User: The target is a DUF3261 domain-containing protein from Pseudoxanthomonas.

Target sequence: MHRTCLPLLTCLLLSACQGASDPPSRPAGAAAAAAPTPAQRVTASMQAFQDARSFHAQMTLEGAHQSTTVLDFVAPDRYRVQMPIGTQVIIGNVLYLQSQGRTRKMPLPEGAVAQWRDPMRLQAGQANLQVSAQGRTVVEGIQAEQFLVRNGAGQQPVQFLYWIGPDGLPLQLRHQGVSQGQPYTMTVRYSRFNDPAIVIDTPIASE

Starting nanobody, numbered sequentially along the chain: QVQLQESGGGLVQPGGSLRLSCAASGTIFGMSTMGWYRQAPGKERELVASINFFGIAKYAESVEGRFTISRDNVKNTLYLQMNSLKPEDTAMYYCRDGLLGSWGQGTQVTVSS

Predicted complex (target, then binder):
Amino acid sequence: MHRTCLPLLTCLLLSACQGASDPPSRPAGAAAAAAPTPAQRVTASMQAFQDARSFHAQMTLEGAHQSTTVLDFVAPDRYRVQMPIGTQVIIGNVLYLQSQGRTRKMPLPEGAVAQWRDPMRLQAGQANLQVSAQGRTVVEGIQAEQFLVRNGAGQQPVQFLYWIGPDGLPLQLRHQGVSQGQPYTMTVRYSRFNDPAIVIDTPIASE
Amino acid sequence: QVQLQESGGGLVQPGGSLRLSCAASGTIFGMSTMGWYRQAPGKERELVASINFFGIAKYAESVEGRFTISRDNVKNTLYLQMNSLKPEDTAMYYCRDGLLGSWGQGTQVTVSS
């Protein structure tokens, strides 16, 4: 009787029916995939930062004294640091000090600049961060999401502000320190991610 | 060239407090991860605490909650506030510049009743 064989033949065609019996069996646990937490948002942003091929950063210190440091990076291991007293270039584990028209080379220990690409120390598994979202804002004409980040270590936990730009990369970091009882503000502004115009050549050592 | 000079060590009773300072002279302090290390007699030098240029700190488990690392990027000075000191905290304490790998000469901390 083809009606009983029809169930068996339908079972063979029900390789697709076994697929059809699968659609209603969504795991209940998958429905618990909520929106990322603020901490997950900041962590993902810092991971994207670490994967960038290049960037420009401007670090300003404001308060009783003011200074500006400019950092350029080109992956995997090229850095240029510009300060009022001179320019330093780091390539791999070699520091090139440029001062008074002279360039000196000196070795750096392994990992010396690692935290420049991981300022939150997330890749080292050492972050103890509490993050709260503070809403949307505009930073120099660019829309951003603002986060307060707290490091809970010690008796006076460090806190700082983290801005995520429209591409998920950090736009700005800011925190306050204290010098002789007076507050100062340190701000790092990031730009020019993956800009091929950023080039860091190996300096020619003098003499 | 970075020059590092530690100070603030001394003799203190258990449960007491000390504040260590490390004065740095160098143009890269603000871009360097700074650290405090200690070495007790017959032991290897160990990390106590480190702090990056943005102020994010890491602590050894043995000192977390008792010690606080901080930095003054205006004066290029590193600090270690040590509270609830124990005899096992007795050691020579060293400041380290993580960028150049430079060490200070050390300051002795002795915790004894």

Expert: Every structure and binding outcome discussed here is computed rather than measured.

User: What does T33R do in the nanobody's CDR1?

Expert: It is predicted to strengthen binding and becomes the current lead. T33 hydrogen-bonds to the target's Q115, whereas arginine lies against that residue and brings its positive charge near the target's R121. That hardly explains a gain, though shifts elsewhere may contribute: the binder's F53 trades target W116 for P119, and its I56 and N73 reach target N151 and L61, respectively.

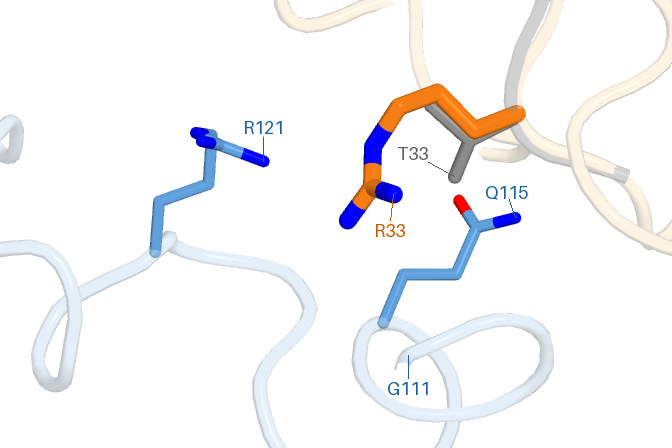
T33R near G111, Q115 and R121, with the old side chain gray, the new one orange and target residues blue. These views use one predicted model apiece and draw its polar contacts as dashes; only those that persist from model to model count as bonds in the text.

User: How does A57T/L100F compare?

Expert: This mutant ranks lower, so the current lead stays. In CDR2, A57 has no steady partner, and threonine only grazes the target's N151 and V158. In CDR3, phenylalanine turns a light touch on target L108 into firmer contact. However, the binder's F53, F54 and N73 lose contact with target P119, H175 and L61, respectively, which may outweigh that.

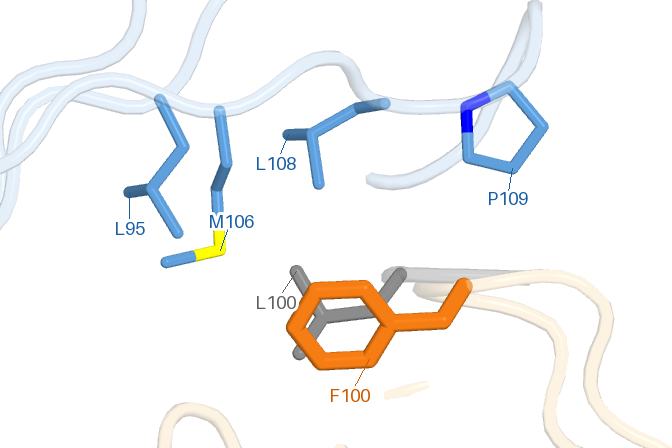
L100F beside the target's L95, M106, L108 and P109.

User: And A57T paired with F54I?

Expert: The pair is computed to be favorable, and both replacements join T33R in the current lead. F54, in CDR2, spreads across target strand residues including F160, L173, H175, M186 and V188. The smaller, branched isoleucine keeps F160 and picks up the loop residue P119, while T57 just brushes target V158. Fit may matter more here than the area covered, but neither replacement is isolated.

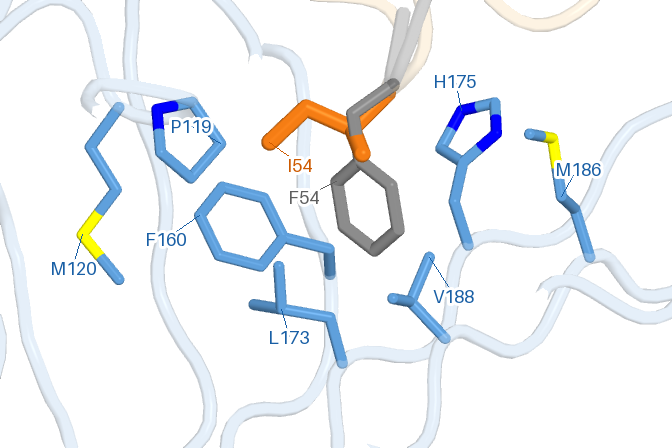
F54I among the target's P119, M120, F160, L173, H175, M186 and V188.

User: What about F53G/I54L, side by side in CDR2?

Expert: Together they are predicted to weaken binding and are not kept. F53 rests against the target's M59 and P119; glycine gives up both and only skims target H175 and M186. Leucine preserves the isoleucine's contacts and adds target L173. Losing the aromatic ring, perhaps with a floppier backbone, is the likelier cost, although the replacements come together.

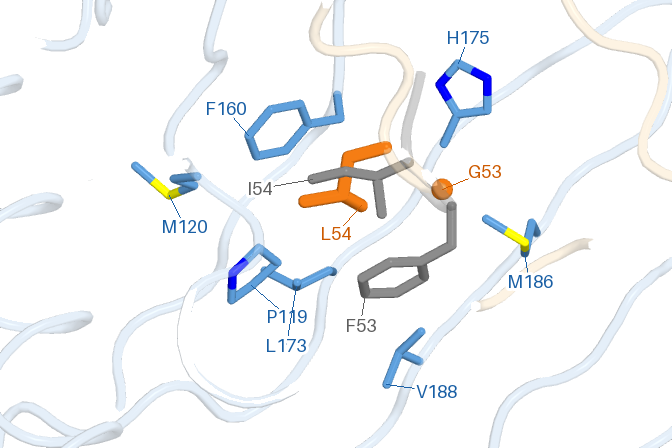
F53G/I54L with the target's P119, M120, F160, L173, H175, M186 and V188.

User: Does R96N/G98M in CDR3 change anything?

Expert: It is predicted to be neutral, leaving the current lead in place. R96 has only a faint contact with the target's P109, and asparagine has no steady partner. Methionine at 98 remains as peripheral as glycine, brushing target A112 and Q115. The binder's L99 gains target V113 without evident benefit.

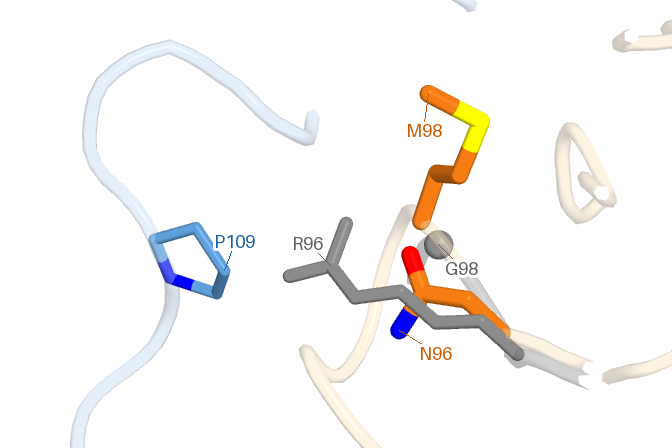
R96N/G98M near the target's P109.

User: How does R33N/G101W fare?

Expert: It ranks below the current lead and is dropped. Asparagine removes the positive charge near the target's R121 but makes little contact. In CDR3, tryptophan settles against target P109, which glycine hardly reaches. Meanwhile the binder's L99 leaves target W116 for L108. The bulky ring may pull CDR3 away from the helix carrying W116, but blame cannot be assigned to one replacement.

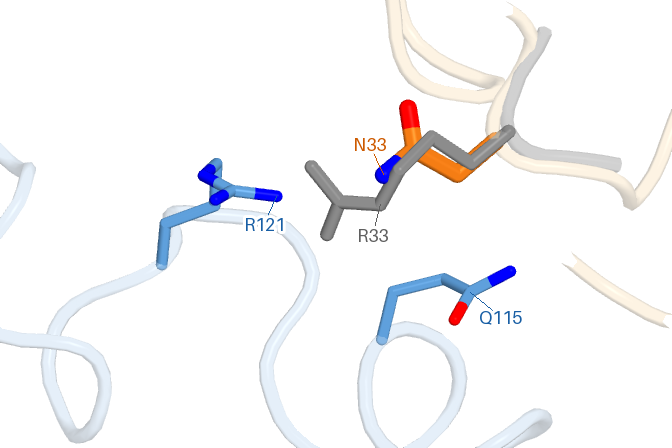
R33N beside the target's Q115 and R121.

User: What happens when two glycines are replaced, in G30S/G55V?

Expert: The prediction is stronger binding, and both replacements enter the current lead. Serine in CDR1 stays as loosely associated with the target's M59 and M186 as glycine is. Valine in CDR2 goes beyond the glycine's light touch to sit against target V158 and H175, and the binder's T57 gains a backbone hydrogen bond to target N151. Better seating of CDR2 on the strands is plausible, though serine may contribute too.

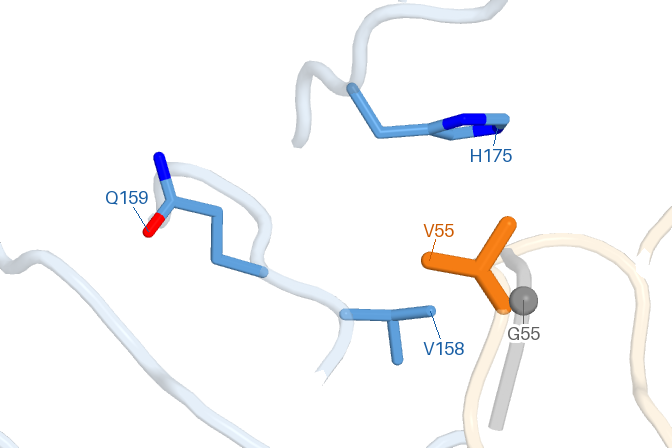
G55V next to the target's V158, Q159 and H175.

User: What if position 55 reverts, in V55G/L99F?

Expert: The mutant ranks about level with the current lead, which stands. Glycine surrenders the valine's close contacts with target V158 and H175. In CDR3, L99 lies against the target's A112 and W116, while phenylalanine keeps W116 and reaches into a hydrophobic patch of I90, L95, L108 and V113. A gain there might offset a loss at 55, or both effects might be small.

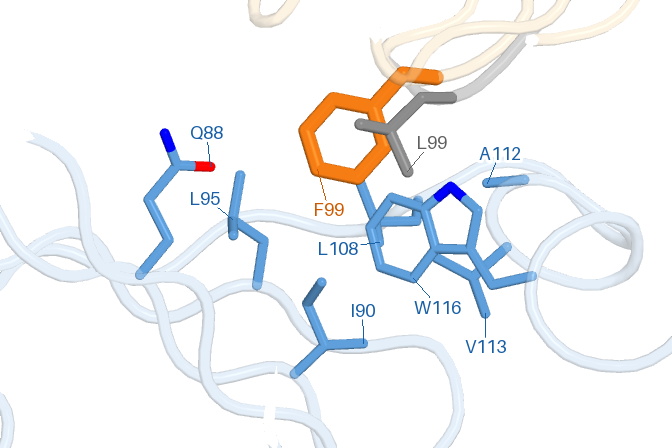
L99F among the target's Q88, I90, L95, L108, A112, V113 and W116.

User: And a more polar CDR2, with I54T/T57R?

Expert: Predicted binding is essentially unchanged, so neither is adopted. In the current lead, I54 contacts the target's P119, F160 and L173. Threonine retains only P119 but hydrogen-bonds to its backbone. Arginine at 57 keeps the backbone bond to target N151, trades the threonine's other bond to N151 for one to the backbone of target Q156, and leans on V158. The new polar contacts may compensate for lost hydrophobic ones.

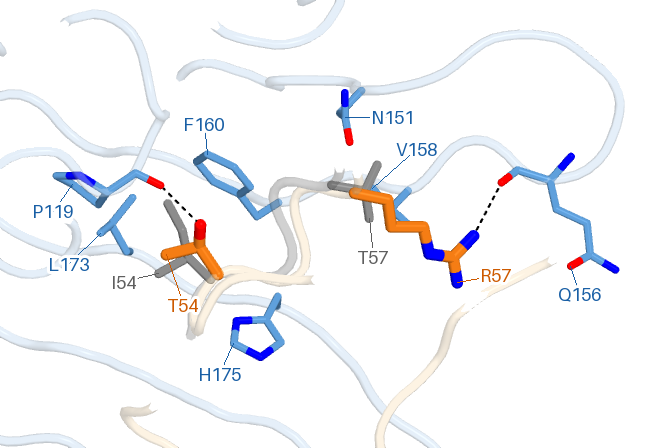
I54T/T57R with the target's P119, N151, Q156, V158, F160, L173 and H175.

User: What does R33T/L99I give?

Expert: A neutral prediction, and the current lead is unchanged. Threonine removes the like-charge pairing with the target's R121 and only grazes Q115. Isoleucine at 99 keeps target W116 and exchanges A112 for V113, so a similar hydrophobic side chain still covers the same helix.

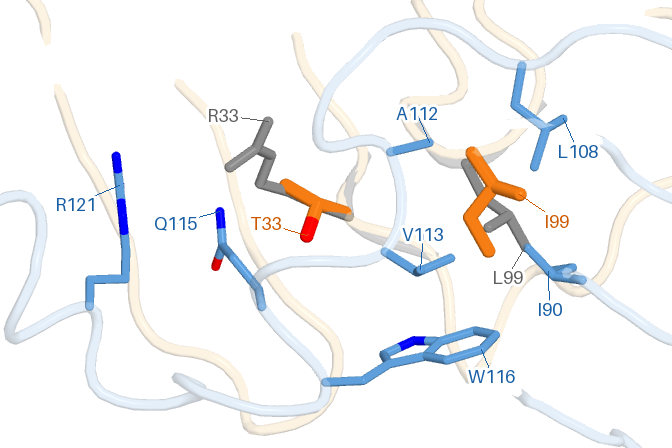
R33T/L99I with the target's I90, L108, A112, V113, Q115, W116 and R121.

User: How about V55T alone?

Expert: It ranks about the same, so valine stays. Threonine has nearly the same branched shape and rests against the same target residues, V158 and H175. This spot apparently tolerates a hydroxyl in place of a methyl group.

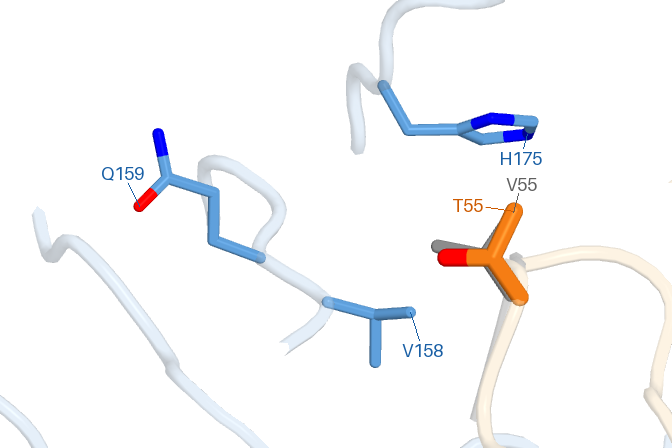
V55T beside the target's V158, Q159 and H175.

User: What comes of I28V/S30T in CDR1?

Expert: The pair is computed to be neutral and is not carried forward. I28 contacts the target's V81, M83 and Q88, whereas the shorter valine holds only M83. Threonine's extra methyl group at 30 firms up the serine's slight contact with target M186. These modest changes in packing seem to matter little together.

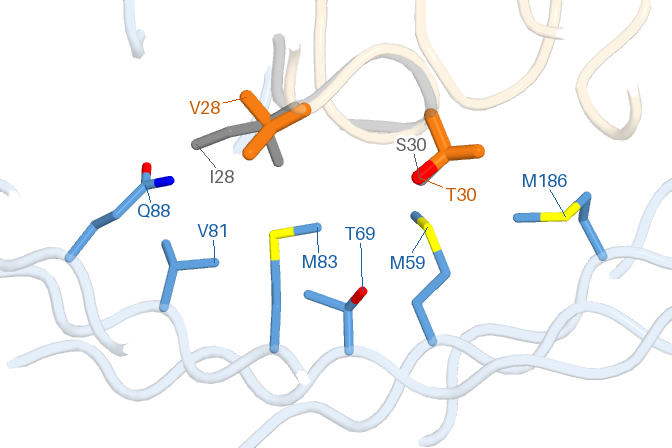
I28V/S30T with the target's M59, T69, V81, M83, Q88 and M186.

User: And S30T with L99R?

Expert: This mutant also ties roughly with the current lead, which remains. T30 again meets the target's M186. Arginine at 99 loses target A112 but lies along V113 and W116 and hydrogen-bonds to Q88. Its long hydrocarbon stem can probably stand in for leucine while the charged tip finds a polar partner.

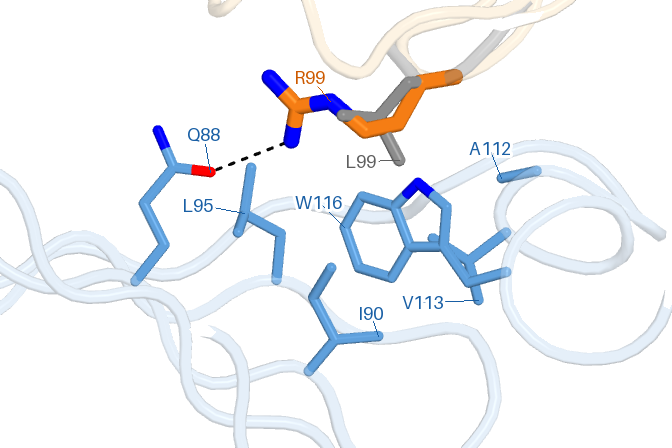
L99R among the target's Q88, I90, L95, A112, V113 and W116.

User: What is the result of I54Y/K58Q in CDR2?

Expert: It is predicted to be strongly deleterious and is discarded. Tyrosine keeps the target's P119 and L173, reaches M46 and hydrogen-bonds to Y190, but loses F160. Glutamine removes the charge of K58 and most of its contact with target R121. The binder's F53 also lets go of target Q115 and P119, and its I56 of R121. A large ring at 54 may unseat the loop, though the loss of lysine could be responsible too.

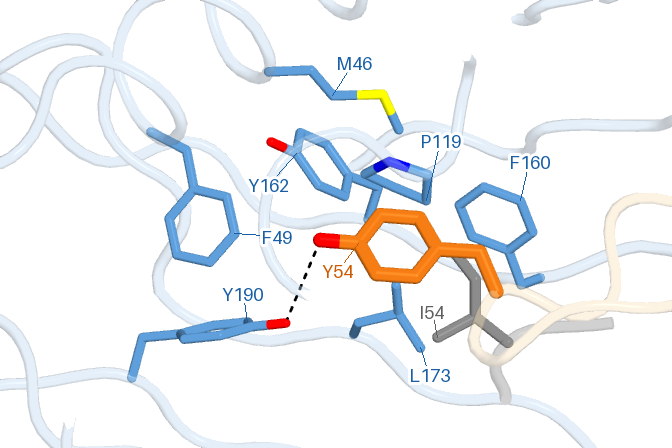
I54Y among the target's M46, F49, P119, F160, Y162, L173 and Y190.

User: What about reversing the charge at 33, in R33D/L100M?

Expert: That mutant ranks far lower, and the current lead holds. Aspartate replaces the like-charge pairing with a salt bridge to the target's R121 and also contacts Q115. Methionine at 100 settles on target L95, which leucine only brushes, while the binder's L99 loses target A112. These mostly attractive contacts do not explain the large drop, and either replacement could be the cause.

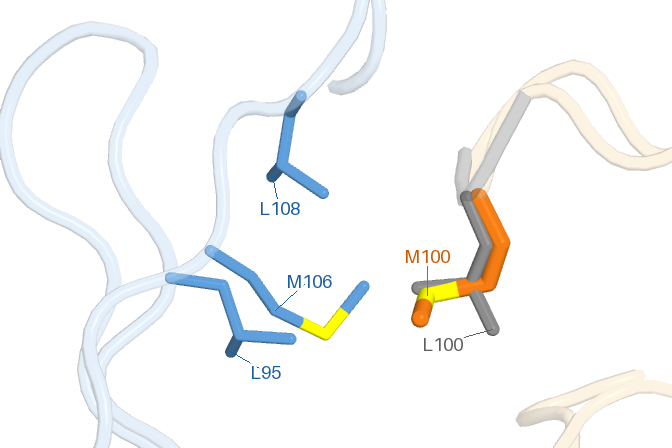
L100M near the target's L95, M106 and L108.

User: What does R33T do by itself?

Expert: It is predicted to be neutral, and arginine is retained. Threonine takes the charge away from target R121 and only skims Q115, while the binder's N52 takes over contact with Q115 from F53 and hydrogen-bonds to it. The advantage arginine shows in the starting design thus seems to depend on the surrounding sequence.

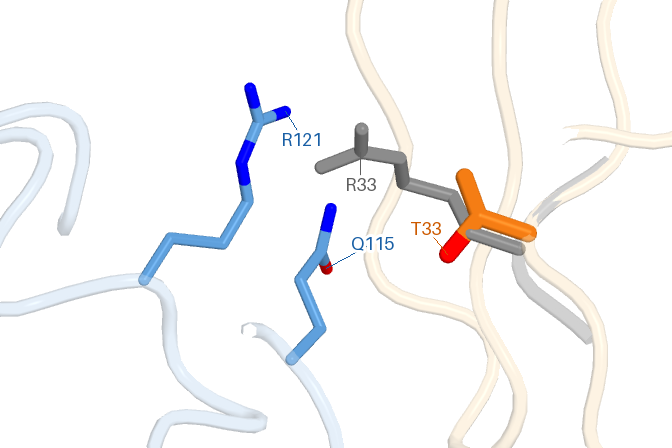
R33T beside the target's Q115 and R121.

User: How does R96W/L100V in CDR3 rank?

Expert: About equal to the current lead, so it is set aside. Tryptophan loses the arginine's faint contact with the target's P109 and finds no steady partner. Valine sits more closely against target M106 and L108 than leucine does, but closer contact at this edge brings no computed gain in this pairing.

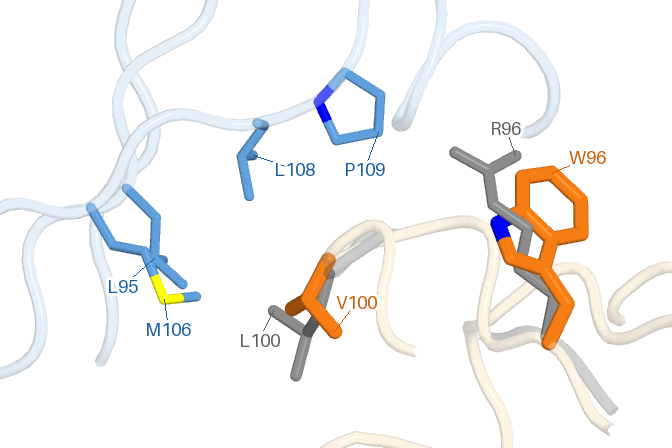
R96W/L100V with the target's L95, M106, L108 and P109.

User: And S30T on its own?

Expert: No appreciable change in binding is predicted, so serine stays. Serine lightly touches the target's M59 and M186, and threonine presses more firmly on M186. As in both paired mutants, the added methyl group seems to fit without helping.

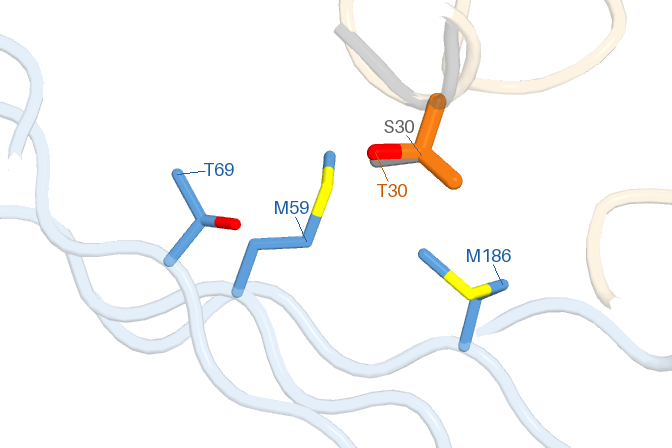
S30T near the target's M59, T69 and M186.

User: Which design is best overall, and what does this target want from a binder?

Expert: The best is G30S/T33R/F54I/G55V/A57T, which ranks far higher than the start and has a confidently predicted interface.

Its sequence: QVQLQESGGGLVQPGGSLRLSCAASGTIFSMSRMGWYRQAPGKERELVASINFIVITKYAESVEGRFTISRDNVKNTLYLQMNSLKPEDTAMYYCRDGLLGSWGQGTQVTVSS

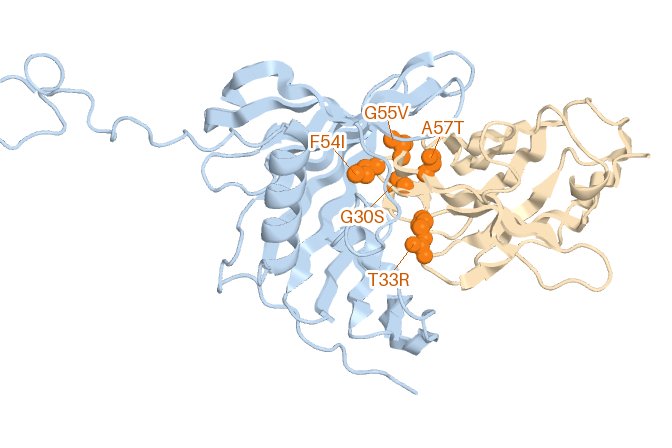
The whole final complex, with the target pale blue, the binder pale orange and side chains that differ from the start as orange spheres.

The predictions favor a largely hydrophobic CDR2 seated between the target's strands and its P119 loop. That means aromatic F53 against target M59, W116 and P119, a medium-sized residue such as I54 by P119, F160 and L173, and valine or threonine at 55 against V158 and H175. The binder's I56 and K58 flank target R121, while its N52 and T57 hydrogen-bond to the P119 backbone and N151, respectively.

In CDR1, I28 covers target V81 and M83, and M31 meets M59, T69, L71 and W116. Serine or threonine suits position 30, and arginine or threonine suits 33. CDR3 position 99 accepts several hydrophobic or long side chains against target W116. Framework residues 71 to 75 add hydrogen bonds and packing around target S179, Q180 and Y184, though they, like M31, N52 and I56, are never varied.

The predictions argue most strongly against I54Y/K58Q and R33D/L100M, and also against F53G/I54L, R33N/G101W and A57T/L100F. These are verdicts on pairs, but they suggest keeping the ring at 53, avoiding large aromatics at 54, 100 and 101, and not assuming that a salt bridge to the target's R121 will improve a design.